# Minibinder variants against a DUF2147 protein

The target is a DUF2147 domain-containing protein from Cytophagales. Its site spans several strands and adjoining loops, where aromatic and aliphatic side chains lie among charged ones.

Target sequence: MSMNPRAKHITEGSWYPGRTTSKVTIAPCGNKFCGTITWIKDPSKAIKNGEVGAVIFKDFTVTDQHTLEGGKIYDPRNDKWYSGRLKVGSDGRLEVRGWVGMPTFGKSMHWTRAN

Starting 89-residue minibinder: NNDLTFEGFSKDILKASMQVLAKAMSDPKQRAFIKRIVSPQLFKDVEDLAEKAKNGIYTKEALDKAFEVLKELGKAIKAAEAAAKAANQ

Predicted structure:
């Protein structure tokens, strides 16, 4: 363990994927970054493969001060992993961009930081 | 009352991607490029998806097929880019 605390990447921490009824937490996992569902307001409404503890971001690496790339994003509704980019914009929101094949075949969601 | 913002995320990605394929296949230069870098079967699959997008057909079957076809097309494009880079060395 380093004796000095490391600087956290701006994408780290908890995020609301939509309304304030669940949280996804981005944190280091080994030498990369992962995102895990860490809280659901009503666990009885969790979907299969989208429960607390589910990893939905994996294999992300830092590409600049605001951006993680090279990782995958999981959609529990169809049990598929998409290529992804995670970027904190100037408005403080997390852009979650997913695609298949090429980045231009993609869509983005914008999540708000959670406490 | 469903907070999963992933609802529709896959459908939105795949629908948008099929629309991009339709545009690319209507351009003779881009169509010729795709034809050159993929197998005949993959080319037919890309053509079929592009035609479905032109006709507004986004059934579950079409979207599932698009997922697989886009993965293979992405691999082919990356391979073609790598080959072009190696030839310039």
């Amino acid at each position: 363990m380093s004796m000095n605390p490391r600087a956290k990447h701006i994408t780290e921490g908890s995020w609301y994927p939509g309304r304030t009824t669940s949280k996804v937490t981005i944190a280091p996992c080994g030498n990369k970054f992962c995102g895990t569902i860490t809280w659901i307001k009503d666990p009885s409404k969790a979907i299969k493969n989208g429960e607390v503890g589910a990893v939905i971001f994996k294999d992300f690496t830092v590409t600049d001060q605001h951006t993680l790339e090279g990782g995958k994003i999981y959609d529990p509704r169809n049990d598929k992993w998409y290529s992804g980019r995670l970027k904190v914009g100037s408005d403080g929101r997390l852009e979650v961009r997913g695609w298949v094949g090429m980045p231009t075949f993609g869509k983005s969601m914008h999540w708000t930081r959670a406490n | 009352n469903n907070d999963l913002t992933f609802e529709g995320f896959s459908k939105d990605i795949l629908k948008a991607s099929m629309q991009v394929l339709a545009k690319a296949m209507s351009d003779p230069k881009q169509r010729a490029f795709i034809k050159r870098i993929v197998s005949p079967q993959l080319f037919k699959d890309v053509e079929d998806l592009a035609e479905k997008a032109k006709n507004g057909i986004y059934t579950k079957e079409a979207l599932d097929k698009a997922f697989e076809v886009l993965k293979e097309l992405g691999k082919a494009i990356k391979a073609a880019e790598a080959a072009a880079k190696a030839a310039n060395q």

All structures and binding effects here are model predictions, not experimental findings.

The starting design, the first baseline, meets the target through its N-terminal loop, helix 1 and helix 4. Each variant is built on the current baseline and compared with it. Residues belong to the binder unless marked as the target's.

## The facing surfaces of helices 1 and 4

I13E with K71R is strongly disfavored by the calculation. In the baseline, I13 on helix 1 rests against target Y82, G98, W99 and K107, and K71 on helix 4 lies against target V100. The variant cannot be placed reliably, so its contacts are unknown.

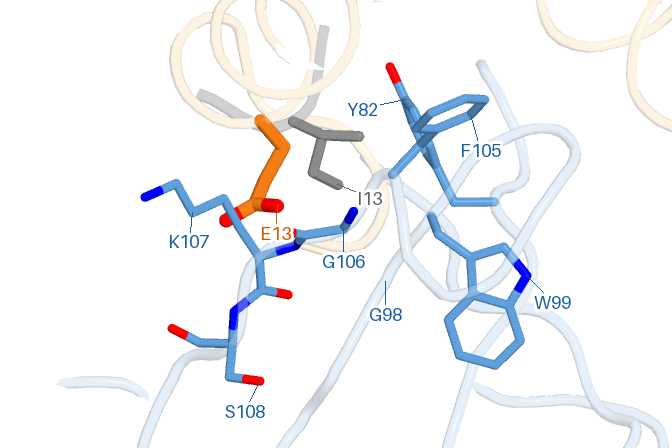
I13E overlaid on the baseline pose near target Y82, G98, W99 and K107, with the old side chain gray, the new one orange and target residues blue. Dashes in these pictures mark polar contacts in a single prediction; the text goes by what most predictions agree on, which may be fewer bonds.

K71T is predicted to be tolerated, with no clear change, and the baseline stays. Threonine only grazes target V100 and G101, suggesting that the lysine's fuller contact with target V100 contributes little.

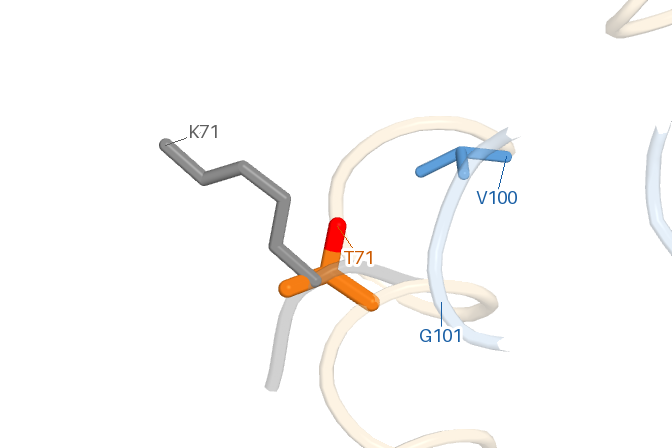
K71T beside target V100 and G101.

I13E alone is computed to be highly unfavorable. Again no dependable pose emerges, so this mutation suffices without K71R. The likely cost is burying a carboxylate where isoleucine covers target Y82, G98 and W99.

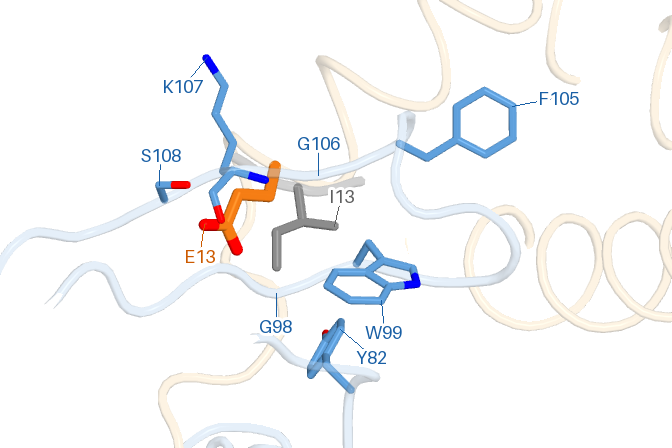
I13E overlaid on the baseline pose, with target Y82, G98, W99 and K107.

With G74S, the design is predicted to bind much better and becomes the baseline. Glycine on helix 4 hardly reaches target G101, whereas serine fits against target G101 and M102 and hydrogen-bonds to the latter's backbone, plausibly securing this loop. Elsewhere, D64 gains a salt bridge to target K80 and K78 bonds to the target G101 backbone, while S10 loses hydrogen bonds to target N78 and Y82.

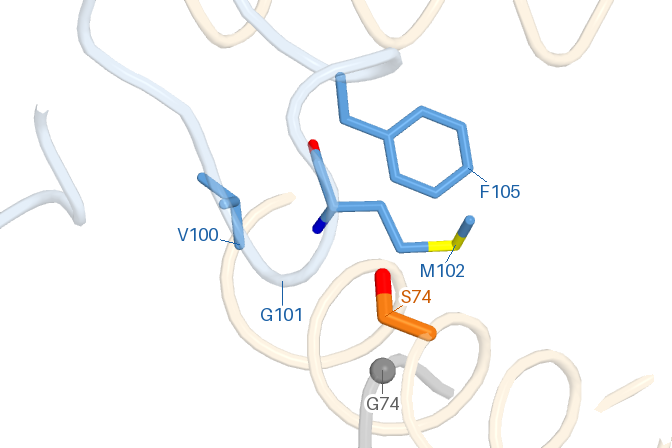
G74S next to target V100, G101 and M102.

N1S plus I13W is predicted to be severely damaging. Position 1 gives up only faint contacts with target K45 and R77. Tryptophan keeps target Y82 and G98 and adds target I73 and K107, including a backbone hydrogen bond to the latter. These gains do not explain the result, though the indole may be too bulky here.

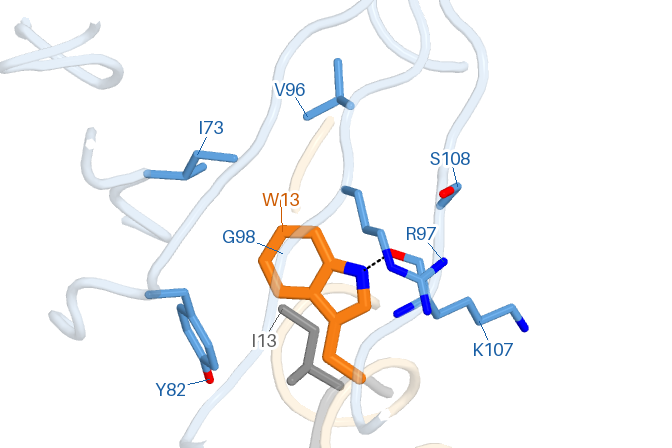
I13W among target I73, Y82, G98 and K107.

The calculation disfavors V20M with S74W. Methionine, like valine, contacts target F105. Tryptophan stays against target G101 and M102 but lacks serine's hydrogen bond. S17 and L70 also lose their packing with target F105, and I77 with target M102, as though the large ring holds its neighbors away.

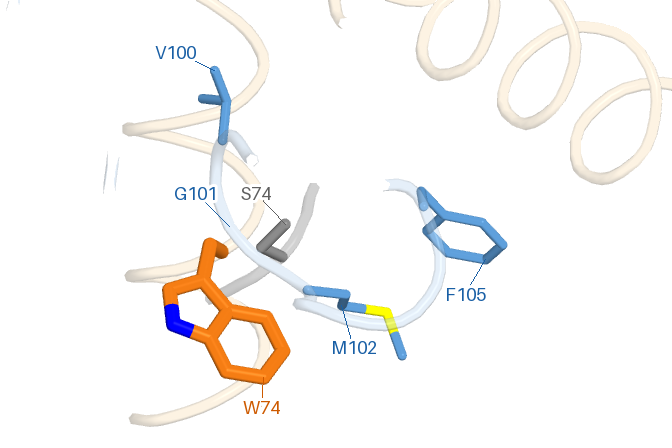
S74W beside target G101, M102 and F105.

K71E is computed to be about neutral and is not kept. Glutamate still lies against target V100, so the charge here appears unimportant. The salt bridge from D64 to target K80 disappears, while S10 regains its bonds to target N78 and Y82.

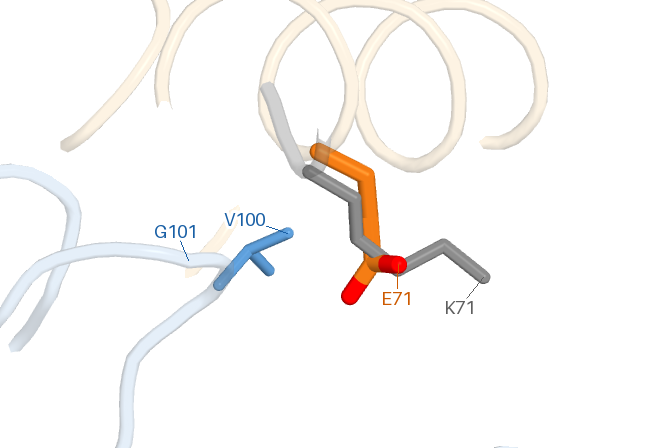
K71E near target V100 and G101.

## Around target K80 and Y82

Together, F67Q, L73K and K78M are predicted to bind far worse. In the baseline, F67 sits against target K80, Y82 and V100, L73 skims target F105, and K78 bonds to the target G101 backbone. The variant's placement is too uncertain to interpret. Losing the ring may matter, but no mutation is isolated.

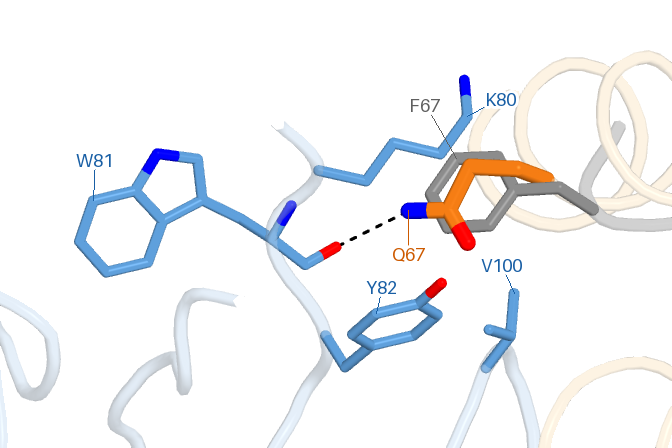
F67Q with target K80, Y82 and V100.

The combination of F9E, L14W and F67W is strongly disfavored by the calculation. F9 on helix 1 covers target I73, G98 and M109, whereas glutamate merely brushes target R77. W14 retains leucine's contact with target Y82, which W67 loses, and the binder shifts. Putting a charge on a nonpolar patch and adding bulk could both contribute.

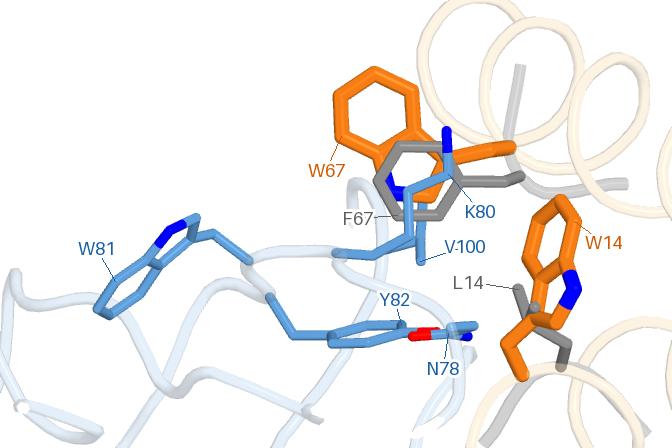
F67W and L14W around target K80, Y82 and V100.

F67R with L70P is predicted to be advantageous, and both enter the baseline. Arginine gives up target V100 and hydrogen-bonds to target Y82, while lying against target K80 despite their like charges. Proline keeps leucine's contacts with target V100 and F105, and S10 recovers its bonds to target N78 and Y82. The new polar contacts may outweigh the lost D64 salt bridge and K78 hydrogen bond. Proline usually strains a helix, however, and neither mutation can be credited alone.

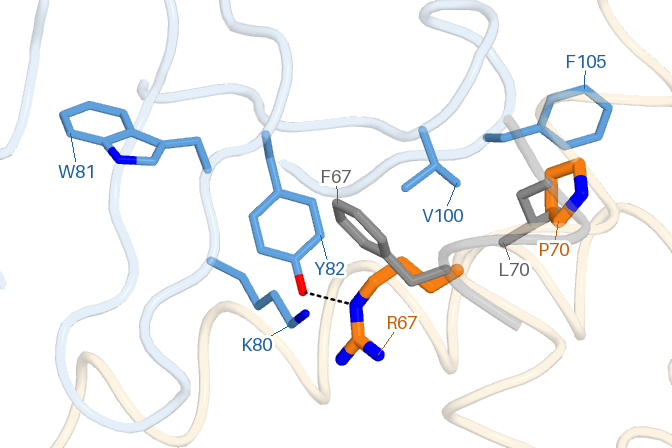
F67R and L70P with target K80, Y82, V100 and F105.

## The N-terminal loop and the start of helix 1

N2T with S10W is computed to be unfavorable. Position 2 loses only glancing contact with target T21 and S22. Serine's hydrogen bonds to target D75, N78 and Y82 give way to an indole lying across target I73, Y74, D75 and Y82. This particular ring may fit too poorly to repay the lost bonds.

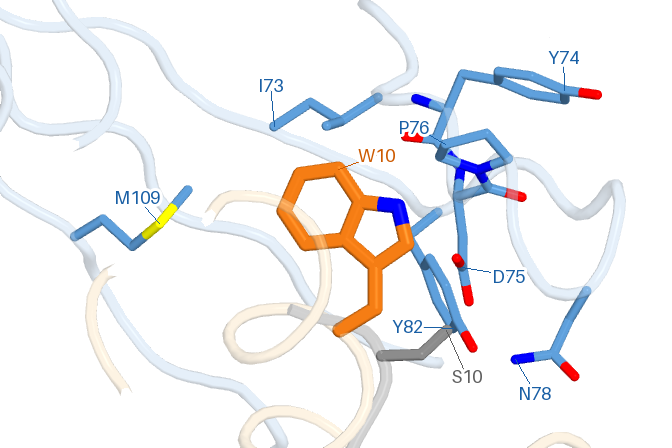
S10W among target I73, Y74, D75 and Y82.

Pairing F9D with S10Q is predicted to be very damaging. Aspartate loses the phenylalanine's contact with target M109 and finds no lasting partner, while glutamine only skirts target D75 and N78 without serine's hydrogen bonds. E7 also loses its salt bridge to target R77, so both nonpolar and polar support appear to weaken.

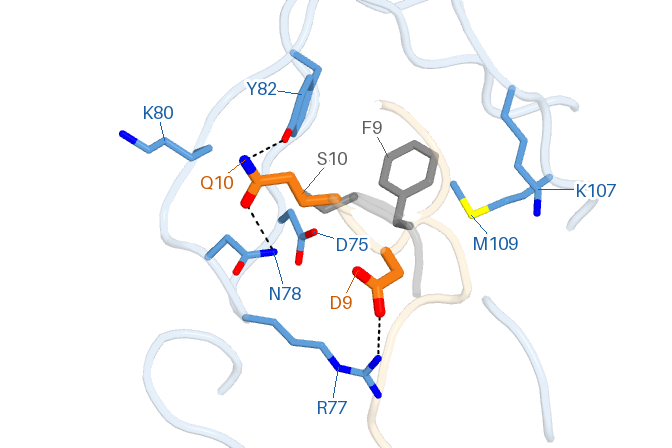
S10Q and F9D near target D75, N78, Y82 and M109.

D3N is predicted to be tolerated, making little difference, and is not carried forward. Aspartate has marginal contact with target S22 and asparagine with target K45, consistent with a loosely held loop position.

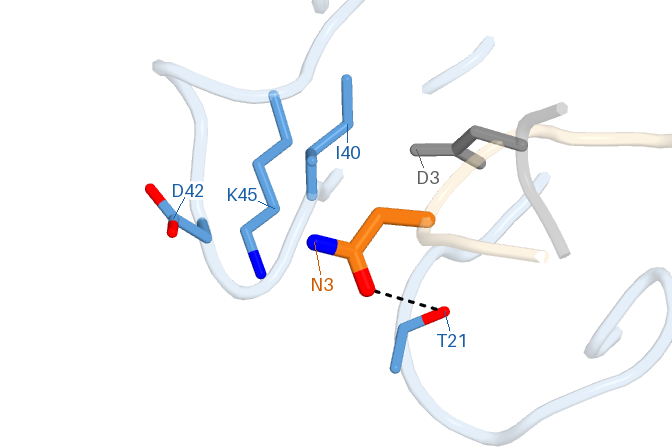
D3N near target T21 and K45, with the old binder overlaid on the new pose.

The calculation strongly disfavors F6L with V20L. F6 in the loop touches target P76 and W111, but leucine reaches only the proline. L20 keeps target F105 and adds target T104. Lost aromatic contact is a plausible cause, although a cost at position 20 cannot be excluded.

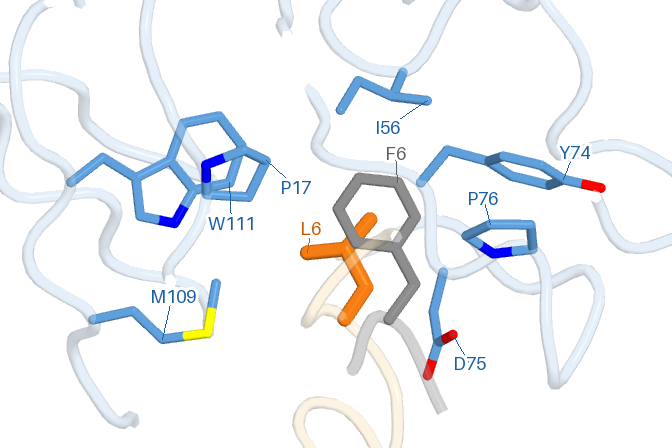
F6L beside target P76, M109 and W111.

A variant carrying L4V, F6V and F9E is predicted to bind much worse. L4 has no persistent partner in the baseline, while F6 and F9 between them cover target P76, W111 and M109. No trustworthy pose results, possibly because both rings are removed from this nonpolar surface.

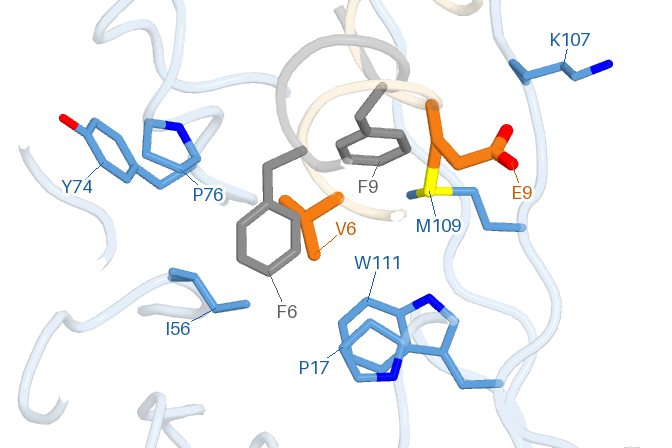
F6V and F9E with target P76, M109 and W111.

## Across target Y82 and F105

L21M with R67V is computed to be unfavorable. Methionine makes looser contact with target F105 than leucine does, and S17 loses its bond to that residue's backbone. Valine gives up arginine's contacts with target K80 and Y82 and scarcely reaches target V100. Either mutation could be responsible.

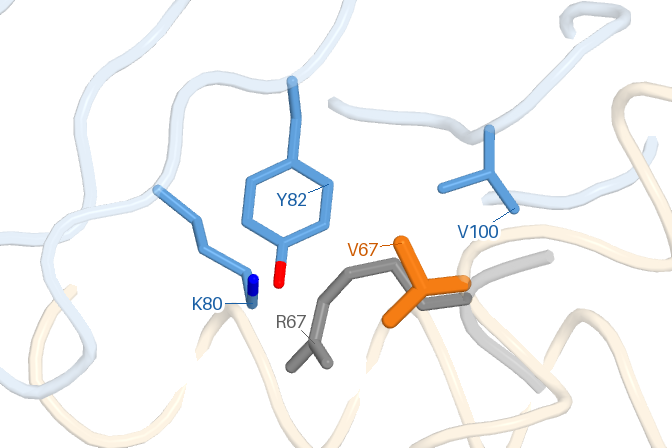
R67V near target K80, Y82 and V100.

S10F, D12N and A24M together are favored by the calculation and join the baseline. F10 trades serine's hydrogen bonds for packing against target I73, Y74, D75 and Y82. M24 reaches target F105, where alanine has no stable contact, and position 12 stays at the fringe of target K107. Tryptophan at position 10 meets the same residues in a disfavored variant, so either the smaller ring fits better or the accompanying mutations make the difference.

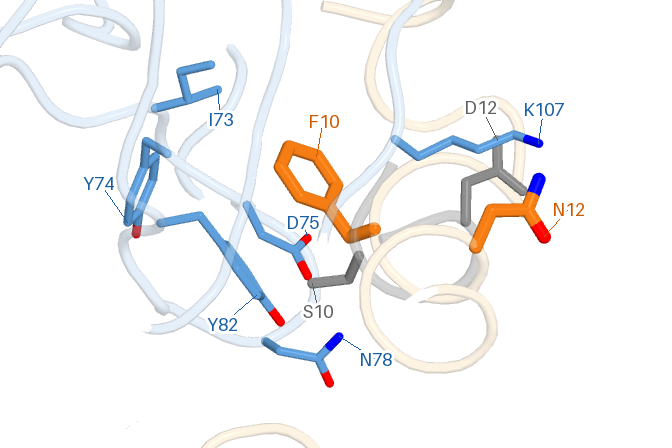
S10F and D12N with target I73, Y74, D75, Y82 and K107.

The reversion R67F is computed to be roughly neutral, so R67 stays. Phenylalanine again lies against target K80, Y82 and V100, dropping both the hydrogen bond and the like-charge pairing. The two residues seem to offer comparable compromises in this background.

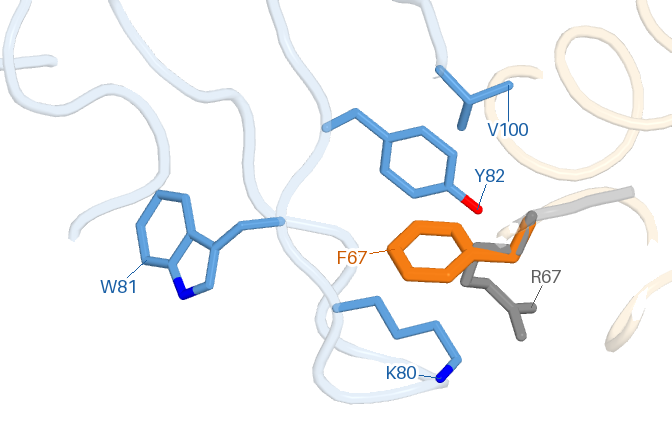
R67F beside target K80, Y82 and V100.

## The whole interface

The best design carries S10F, D12N, A24M, F67R, L70P and G74S. It is predicted to bind far better than the start, and its interface is modelled with confidence.

Final sequence: NNDLTFEGFFKNILKASMQVLAKMMSDPKQRAFIKRIVSPQLFKDVEDLAEKAKNGIYTKEALDKAREVPKELSKAIKAAEAAAKAANQ

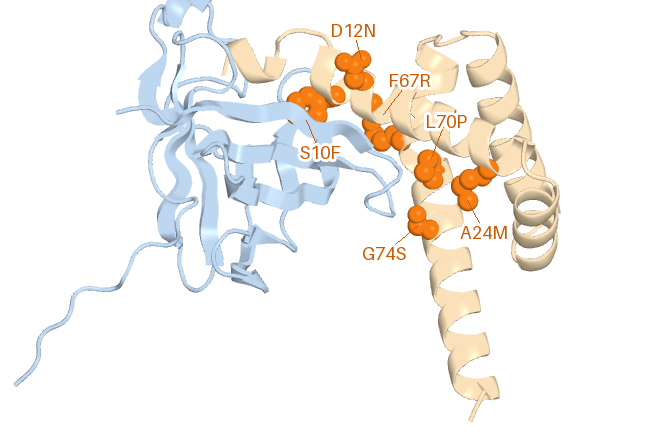
The final complex, with the target pale blue, the binder pale orange and side chains that differ from the start as orange spheres.

The predictions favor a nonpolar face running from the N-terminal loop along helix 1. It has phenylalanine at positions 6 and 9 near target M109, isoleucine at 13 against target Y82, G98 and W99, and V20, L21 and M24 around target F105. Position 10 accommodates a hydrogen-bonding serine or, alongside N12 and M24, a phenylalanine.

On helix 4, the clearest preference is serine at 74, small and able to bond to the target M102 backbone. Position 67 suits arginine or phenylalanine, both of which reach target K80 and Y82. Leucine or proline at 70 covers target V100 and F105, while position 71 and loop position 3 tolerate the single mutations tried.

The calculations argue most directly against glutamate at 13. With less certainty, because these mutations come in combinations, they also disfavor acidic residues at 9, smaller aliphatic residues at 6, glutamine at 10 or 67, valine at 67, and tryptophan at 10, 13, 67 or 74.